Engineer: The target is a bacterial polymerase nucleotidyl transferase domain-containing protein.

Target sequence: MEPFKISNELRDVVSPYPEAKLILDAAKRGGELAKHAIARQWLSEGIPYAFRYCPGIYEALRLWIGTRLSVEPKEINLTGSARLGQSLSPKKMGNPFNEGSDLDIFIVSSGLFERITSEFNEWSFEYESELIQASNDRENTFWRNNLQRCPKNINRGFIDCNVIPNREKYTLTRNISQTMYLLKQKLDITDNAPKISHASIRCYKSWDSYVRQVSLGFE

Starting minibinder: MSEEELKFLVEKRDELYQEYNYVRDSSDDDDDDDDDDEEILKKYEEFDKLFSKIYAEYPDEIEKYLQ

The predicted pose of the binder on its target:
């Protein structure tokens, strides 16, 4: 019988909110096993940094989103600087979480993933068939880019919830957009809650899809 | 607050929030300093302040309407 083994690069990662540089260095030196452990543990488990002094508000947030989107609260997670305390984004490396930060939400749910994918397929068919038209050049550019990018992301097991246009007929997409907007409003009126600039949701089909995608983001 | 007022509020929010999100996505890619982008962001910020006041007064009505 052998003891549990961990990557040598992770032995010194003891904080739930380690410095961004320490995490990035551990991921690069430790290979795929370290990247997967970082994704599953430090980037997805525990009380997020943003809610470190108000974990009850984080629980209420997940319950509320879960009710609106018909997903289990435990499937709702944070990533990014709201999770870790500092950004891992190349442009913002090490920047601390603050009121100008985004709240980057991810949901691991095959059921929600299938529902969003179904609305994407409906929209993409209608757009390609000229049954729906963009309102301006900015929207049309966004729609064309999504037609190219989103099928690849779906094949990788994820979809960003803002890729489908906010039109009345796409009721799930409207509900997600309203949920993200209202989430910011609810945090703003909740005593001791963190302030944020914007909320976003990405849906993953599975935890394997999440781990693979996050692992690719380490250089 | 009437059902018609709630519908107008939500539809206006949907319009402005969508344009705001388009601006955020496009500004990350290019060096473009677009004056239209600044106007869109300003309109959204003004509406967001108004919506926040109304939401603080009628949170249950707004959330029930959006279900």
């Amino acid at each position: 019988m052998e003891p549990f083994k961990i990557s040598n690069e992770l032995r010194d990662v003891v904080s739930p909110y380690p410095e961004a540089k320490l995490i990035l260095d551990a991921a690069k030196r430790g290979g795929e096993l370290a990247k997967h452990a970082i994704a599953r543990q430090w980037l997805s488990e525990g009380i997020p940094y943003a809610f470190r002094y108000c974990p009850g508000i984080y629980e209420a947030l997940r319950l509320w989103i879960g009710t609106r989107l018909s997903v289990e609260p435990k499937e709702i997670n944070l990533t990014g600087s709201a999770r870790l305390g500092q950004s891992l984004s190349p442009k913002k490396m090490g920047n601390p979480f603050n009121e100008g930060s985004d709240l980057d939400i991810f949901i691991v749910s095959s059921g929600l993933f299938e529902r969003i994918t179904s609305e994407f397929n409906e929209w993409s068919f209608e757009y390609e068939s000229e049954l729906i038209q963009a309102s301006n050049d900015r929207e049309n550019t966004f729609w064309r880019n999504n037609l190219q990018r989103c099928p690849k992301n779906i094949n990788r097991g994820f979809i960003d919830c803002n890729v489908i246009p906010n039109r009345e007929k796409y009721t799930l997409t409207r509900n997600i957009s309203q949920t993200m907007y209202l989430l910011k409003q609810k945090l703003d009126i909740t005593d001791n809650a963190p302030k944020i600039s914007h909320a976003s949701i990405r849906c993953y089909k599975s935890w394997d899809s999440y781990v693979r995608q996050v692992s690719l983001g380490f250089e | 607050m009437s059902e018609e007022e709630l519908k107008f509020l939500v539809e206006k929010r949907d319009e402005l929030y969508q344009e705001y999100n388009y601006v955020r996505d496009s500004s990350d890619d290019d060096d473009d300093d677009d004056d239209d982008d600044e106007e869109i962001l300003k309109k959204y910020e003004e509406f967001d302040k108004l919506f926040s006041k109304i939401y603080a007064e009628y949170p249950d009505e707004i959330e029930k309407y959006l279900q």

All structures and binding outcomes here come from computation, not experiment.

With the starting design as the template, what does Phe47Leu/Tyr55Glu in helix 2 do?

Analyst: It ranks worse. Binder Tyr55 lies against target Leu182, Gln185, Lys186 and Ile189, while Phe47 only grazes target Tyr181. The variant has no reliable pose, but a carboxylate probably suits that largely nonpolar patch poorly.

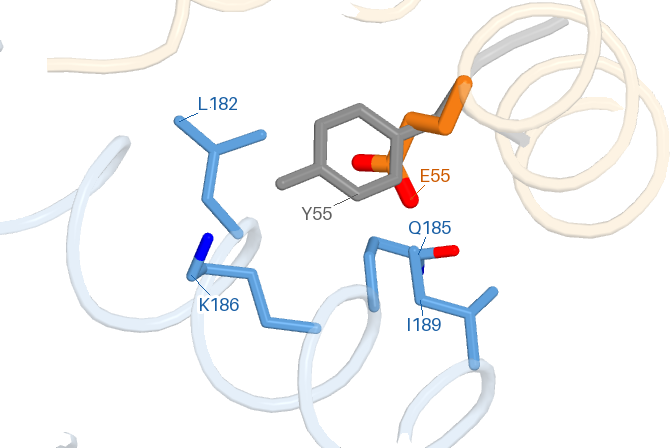
Tyr55Glu overlaid on the template's pose near target Leu182, Gln185, Lys186 and Ile189, with the old side chain gray, the new orange and target residues blue. Only one of the repeated predictions is pictured each time, with dashes for its possible hydrogen bonds; the discussion ignores those that don't recur across predictions.

Engineer: What about Phe51Ile/Tyr55Ile, in the same helix?

Analyst: It is expected to hurt. The template's Phe51 rests on target Tyr181 and Gln185, and with both rings replaced, placement becomes uncertain. Hydrophobicity alone may not be enough.

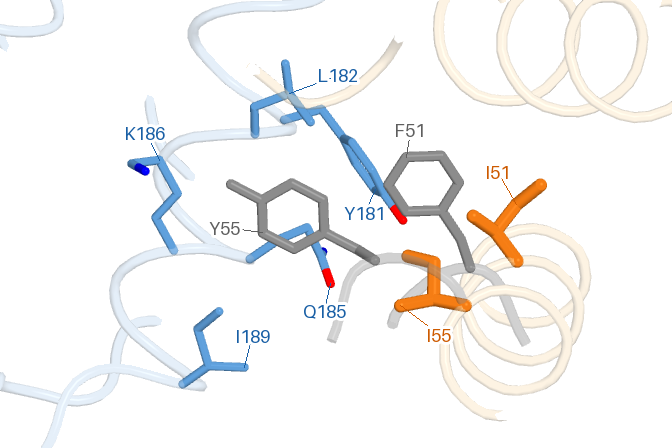
Phe51Ile/Tyr55Ile with target Tyr181, Leu182, Gln185, Lys186 and Ile189.

Engineer: And Val10Ile/Leu66Thr, in helices 1 and 3?

Analyst: It comes out far ahead in the prediction and becomes the template. Ile10 gives up valine's faint contact with target Arg174 and Gln178, while Thr66 keeps leucine's packing against target Gln178 and Leu182. Binder Asp14 gains a hydrogen bond to target Gln178, but the contacts don't clearly explain so large a gain.

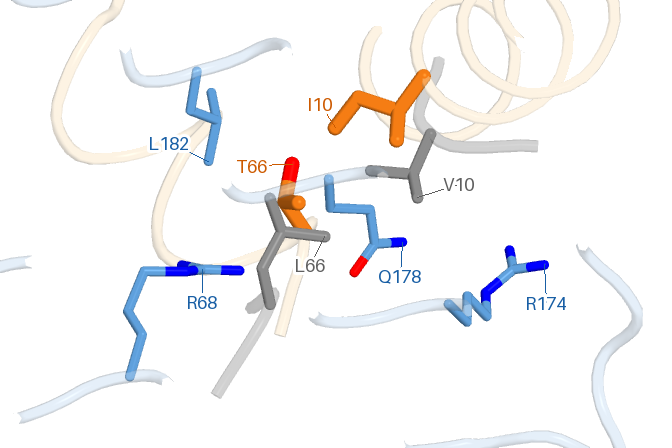
Val10Ile/Leu66Thr with target Arg68, Arg174, Gln178 and Leu182.

Engineer: How does Phe51Ala/Glu63Tyr, in helices 2 and 3, fare?

Analyst: It ranks far worse. It removes the ring on target Tyr181 and Glu63's salt bridge to target Lys186, leaving no dependable pose. Either loss could matter.

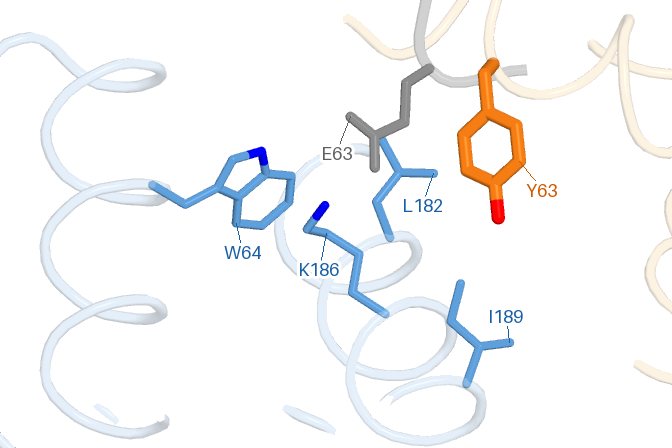
Glu63Tyr with target Trp64, Leu182, Lys186 and Ile189.

Engineer: What about Arg13Met/Phe51Ser, in helices 1 and 2?

Analyst: It is predicted to be harmful. Met13 touches target Tyr181 as arginine does, but Ser51 trades packing there for a hydrogen bond to target Gln185. Binder Tyr44 also leaves that tyrosine, so the new bond may not repay the lost aromatic packing.

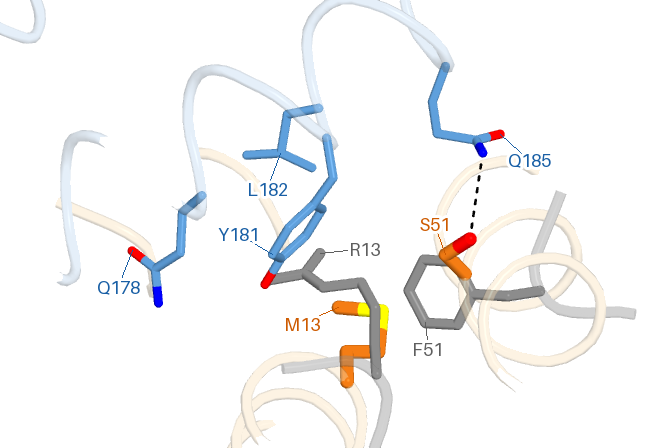
Arg13Met/Phe51Ser with target Gln178, Tyr181, Leu182 and Gln185.

Engineer: And Phe51Met/Tyr55Leu?

Analyst: It ranks far worse, and cannot be placed reliably. Aliphatic side chains perhaps cannot match the rings' broad coverage of the target helix from Tyr181 to Ile189.

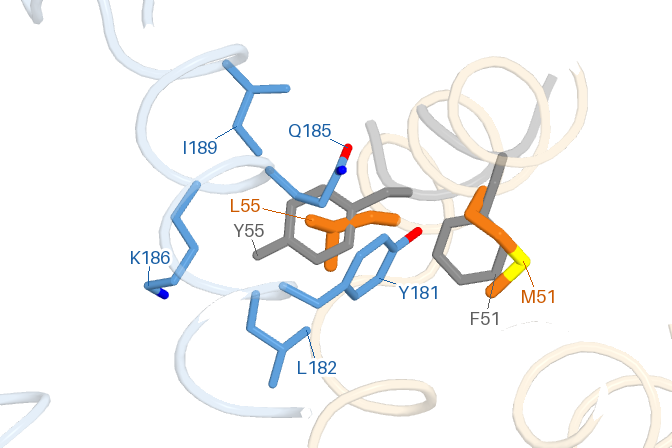
Phe51Met/Tyr55Leu with target Tyr181, Leu182, Gln185, Lys186 and Ile189.

Engineer: What does Glu19Tyr/Pro59Leu do in helices 1 and 3?

Analyst: It is expected to hurt badly. Binder Glu19 forms a salt bridge with target Arg138, and Pro59 brushes target Ile189. The new pose is uncertain, so lost charge and altered helix geometry are both possible causes.

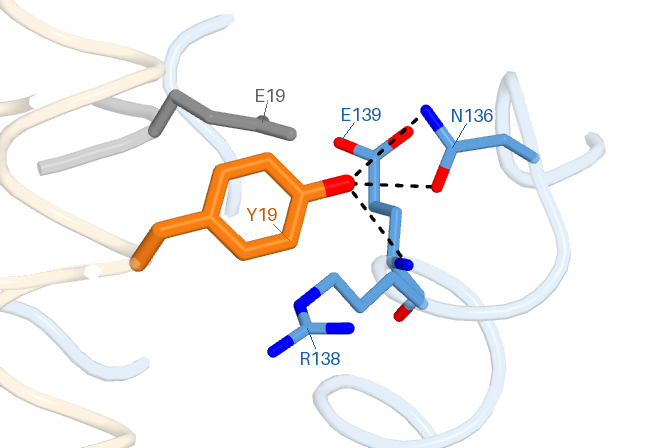
Glu19Tyr with target Asn136, Arg138 and Glu139.

Engineer: How about Ser26Ala/Tyr55Phe, in helices 1 and 2?

Analyst: It is predicted to bind better and becomes the template. Neither residue at binder position 26 holds a target contact. Phe55 stays against target Gln185, Lys186 and Ile189, suggesting the hydroxyl is dispensable, though neither mutation can take sole credit.

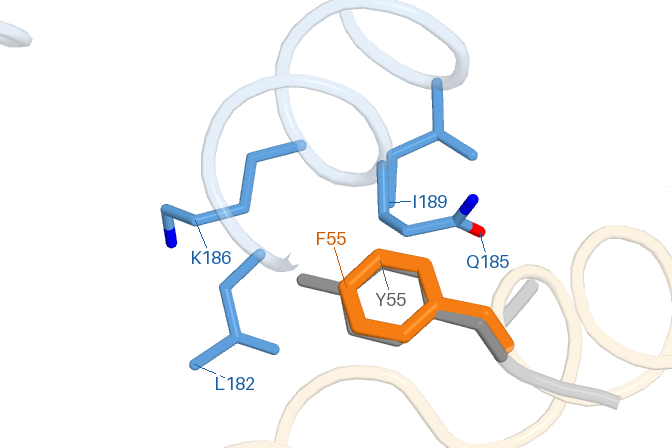
Tyr55Phe with target Leu182, Gln185, Lys186 and Ile189.

Engineer: And the helix 2 neighbours, Phe51Leu/Ser52Gly?

Analyst: This trial comes out far behind in the prediction, without a trustworthy pose. It removes the ring on target Tyr181 and the serine that hydrogen-bonds to target Gln185. Glycine may also loosen the helix.

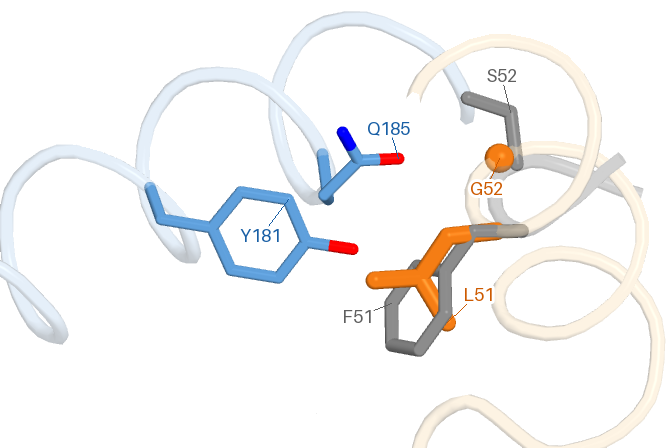
Phe51Leu/Ser52Gly with target Tyr181 and Gln185.

Engineer: What about Glu19Gln/Phe51Trp?

Analyst: It ranks far worse. Gln19 loses glutamate's hydrogen bond to target Asn136 and salt bridge to Arg138. Trp51 engages target Gln185 instead of Tyr181, and binder Asp48 loses its bond to that glutamine. Missing charge or extra bulk could be responsible.

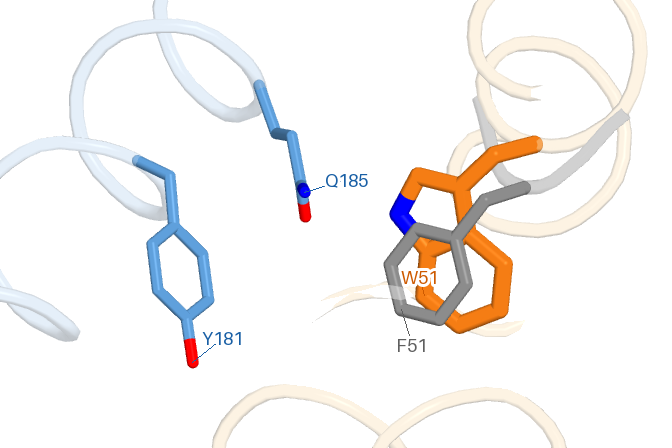
Phe51Trp with target Tyr181 and Gln185.

Engineer: How does Arg13Met/Glu63Asp fare?

Analyst: It is predicted to be helpful and becomes the template. Met13 keeps contact with target Tyr181 and adds Gln178. Asp63 retains packing and a hydrogen bond with target Trp64, while its salt bridge moves from target Lys186 to Arg68. The added packing, the shorter acid or both may help.

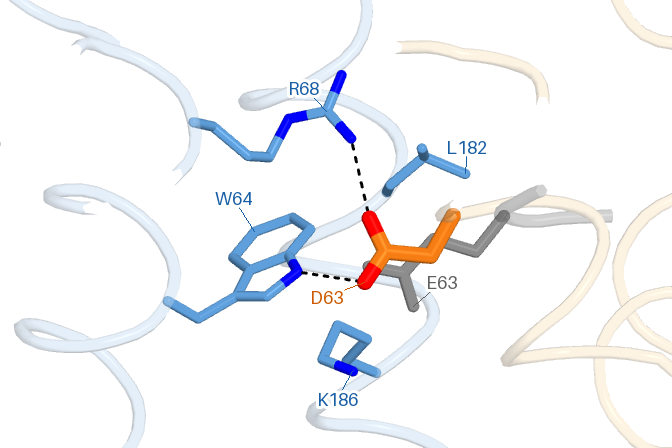
Glu63Asp with target Trp64, Arg68, Leu182 and Lys186.

Engineer: And Glu15Lys/Asn21Ile, in helix 1?

Analyst: It is predicted to bind far worse. Binder position 15 has no stable contact either way, while position 21 goes from skimming target His198 to resting on Asn162. The pose shifts and binder Tyr17 leaves target His198, possibly an indirect effect of reversing the charge.

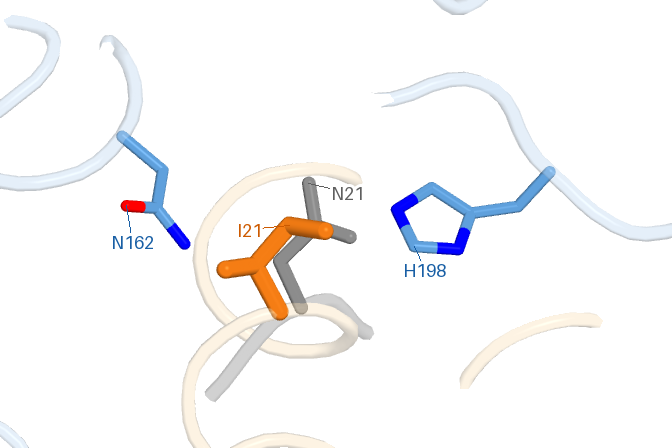
Asn21Ile with target Asn162 and His198.

Engineer: What does Asp37Asn/Ile40Val do in helix 2?

Analyst: It is expected to hurt greatly. Neutral Asn37 loses the salt bridge to target Arg138, and binder Asp34 loses its own. Neither residue at position 40 steadily touches the target here, so charge is the likelier cause.

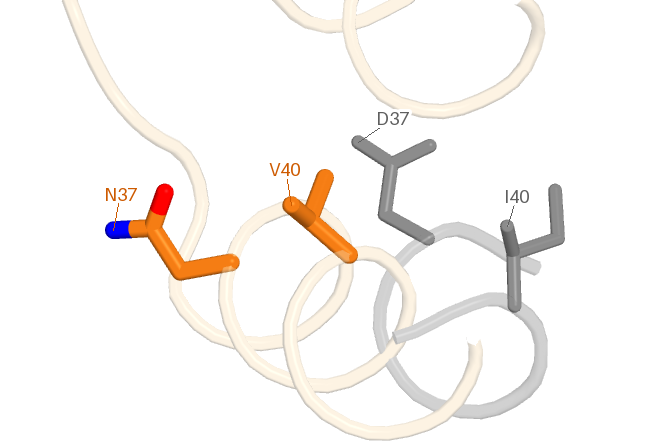
Asp37Asn/Ile40Val with the old binder overlaid on the new pose and no target residue near enough to draw.

Engineer: How about Asn21Ile/Phe55Tyr?

Analyst: It is predicted to be harmless, ranking about level, so the template stays. Ile21 again reaches target Asn162, and Tyr55 covers the same patch as phenylalanine. Either ring seems acceptable there.

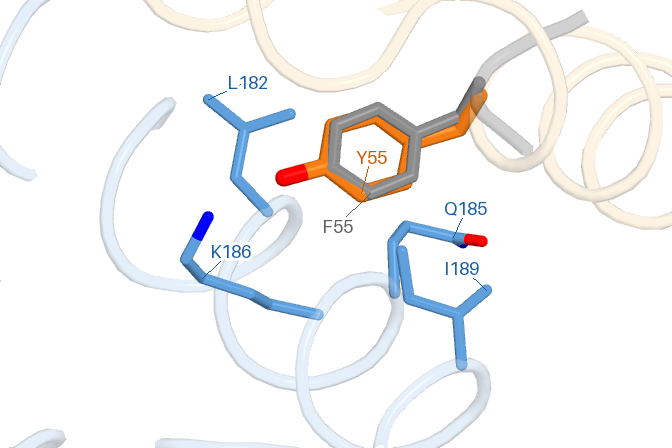
Phe55Tyr with target Leu182, Gln185, Lys186 and Ile189.

Engineer: And Ile40Val/Gln67Ser, which includes the binder's C-terminus?

Analyst: It ranks worse. Position 40 still lacks a lasting contact, and Ser67, like glutamine, only grazes target Arg68. The pose shifts and binder Met13 leaves target Gln178 and Tyr181, but the mutated residues' contacts don't explain why.

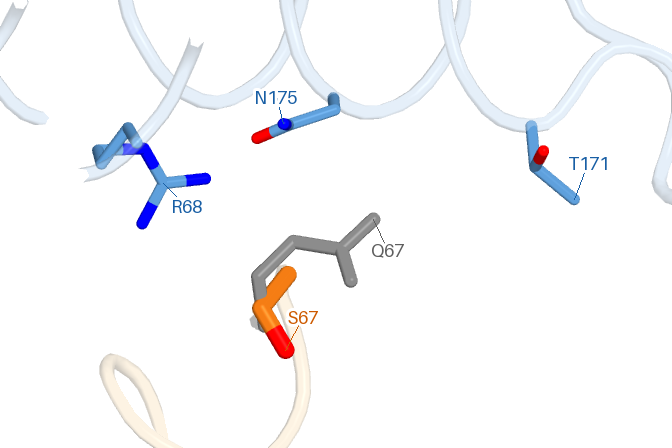
Gln67Ser with target Arg68, Thr171 and Asn175.

Engineer: What about Asn21Ile/Asp37Asn?

Analyst: It comes out far behind in the prediction, with no reliable placement. Since Ile21 is tolerated alongside Phe55Tyr, suspicion falls on removing the acid that pairs with target Arg138.

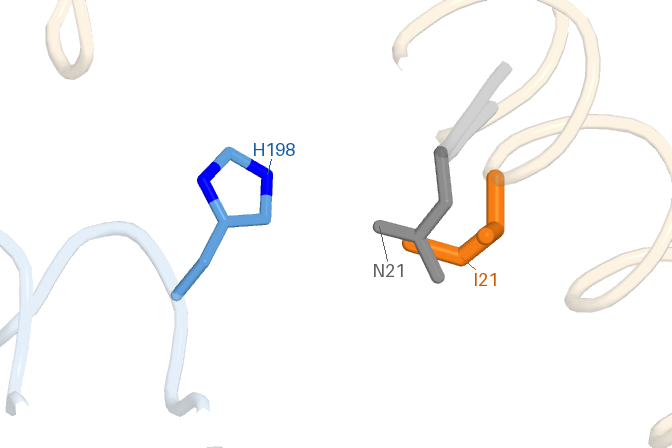
Asn21Ile with target His198.

Engineer: How does Ile62Val/Thr66Tyr fare in helix 3?

Analyst: It is predicted to be very harmful. The shorter Val62 hardly reaches target Leu182, which isoleucine packs against. Tyr66 keeps contact with target Gln178 and Leu182 but loses threonine's hydrogen bond to Arg68, and binder Asp63 loses its bond to target Trp64. This corner may be sensitive to size.

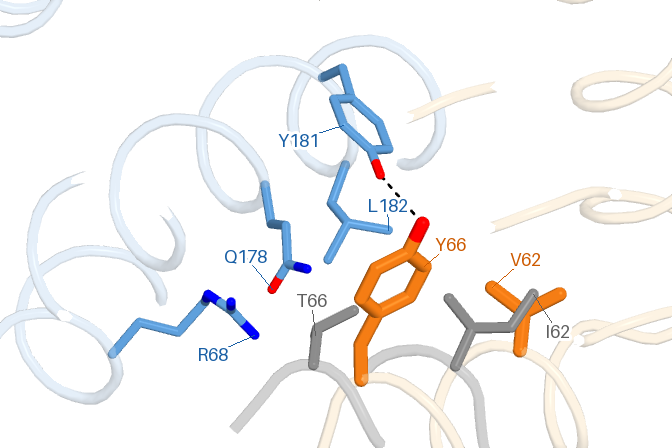
Ile62Val/Thr66Tyr with target Arg68, Gln178, Tyr181 and Leu182.

Engineer: And Met13Tyr/Phe55Ser?

Analyst: It ranks far worse, and its pose is unresolved. Serine is probably too small to replace the ring on target Leu182 and Ile189, and tyrosine may crowd methionine's place by target Gln178 and Tyr181.

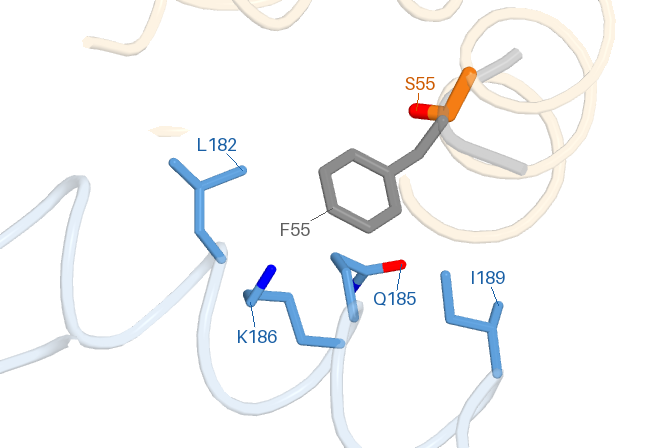
Phe55Ser with target Leu182, Gln185, Lys186 and Ile189.

Engineer: Which design is best overall?

Analyst: The template carrying Val10Ile/Arg13Met/Ser26Ala/Tyr55Phe/Glu63Asp/Leu66Thr. It is predicted to bind far better than the start, with a confidently modelled interface.

Its sequence: MSEEELKFLIEKMDELYQEYNYVRDASDDDDDDDDDDEEILKKYEEFDKLFSKIFAEYPDEIDKYTQ

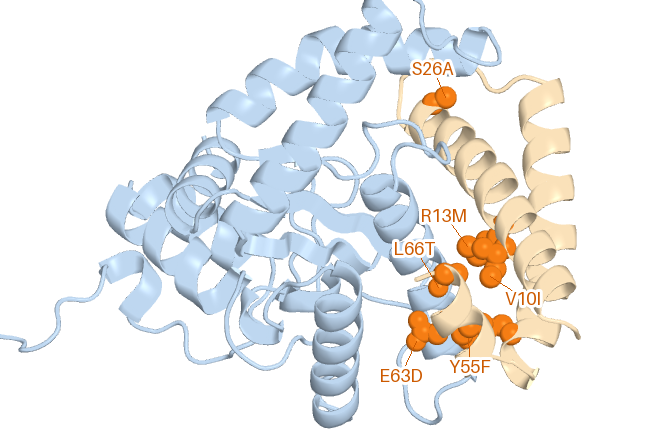
The final complex, with the target pale blue, the binder pale orange and side chains that differ from the start as orange spheres.

Engineer: What does this target want from a binder?

Analyst: The predictions favor broad packing along the target helix bearing Tyr181, Leu182 and Ile189. On the binder, that means phenylalanine at 51 and phenylalanine or tyrosine at 55, supported by Met13, Tyr17, Tyr44 and Ile62. Binder Tyr22 covers a separate patch around target Phe142.

They also favor acids facing the target's arginines: binder Asp14 at Arg174, Asp34 and Asp37 at Arg138, and Asp63 at Arg68. Binder Arg24 pairs with target Asp102, binder Asp48 and Ser52 hydrogen-bond to target Gln185, and the binder's small, polar Thr66 bonds to target Arg68.

Because the mutations come in pairs, single-position lessons remain inferences. Still, the predictions argue against replacing binder Phe51, losing the ring at 55, neutralizing Glu19 or Asp37, putting glycine at 52, or shrinking 62 while enlarging 66.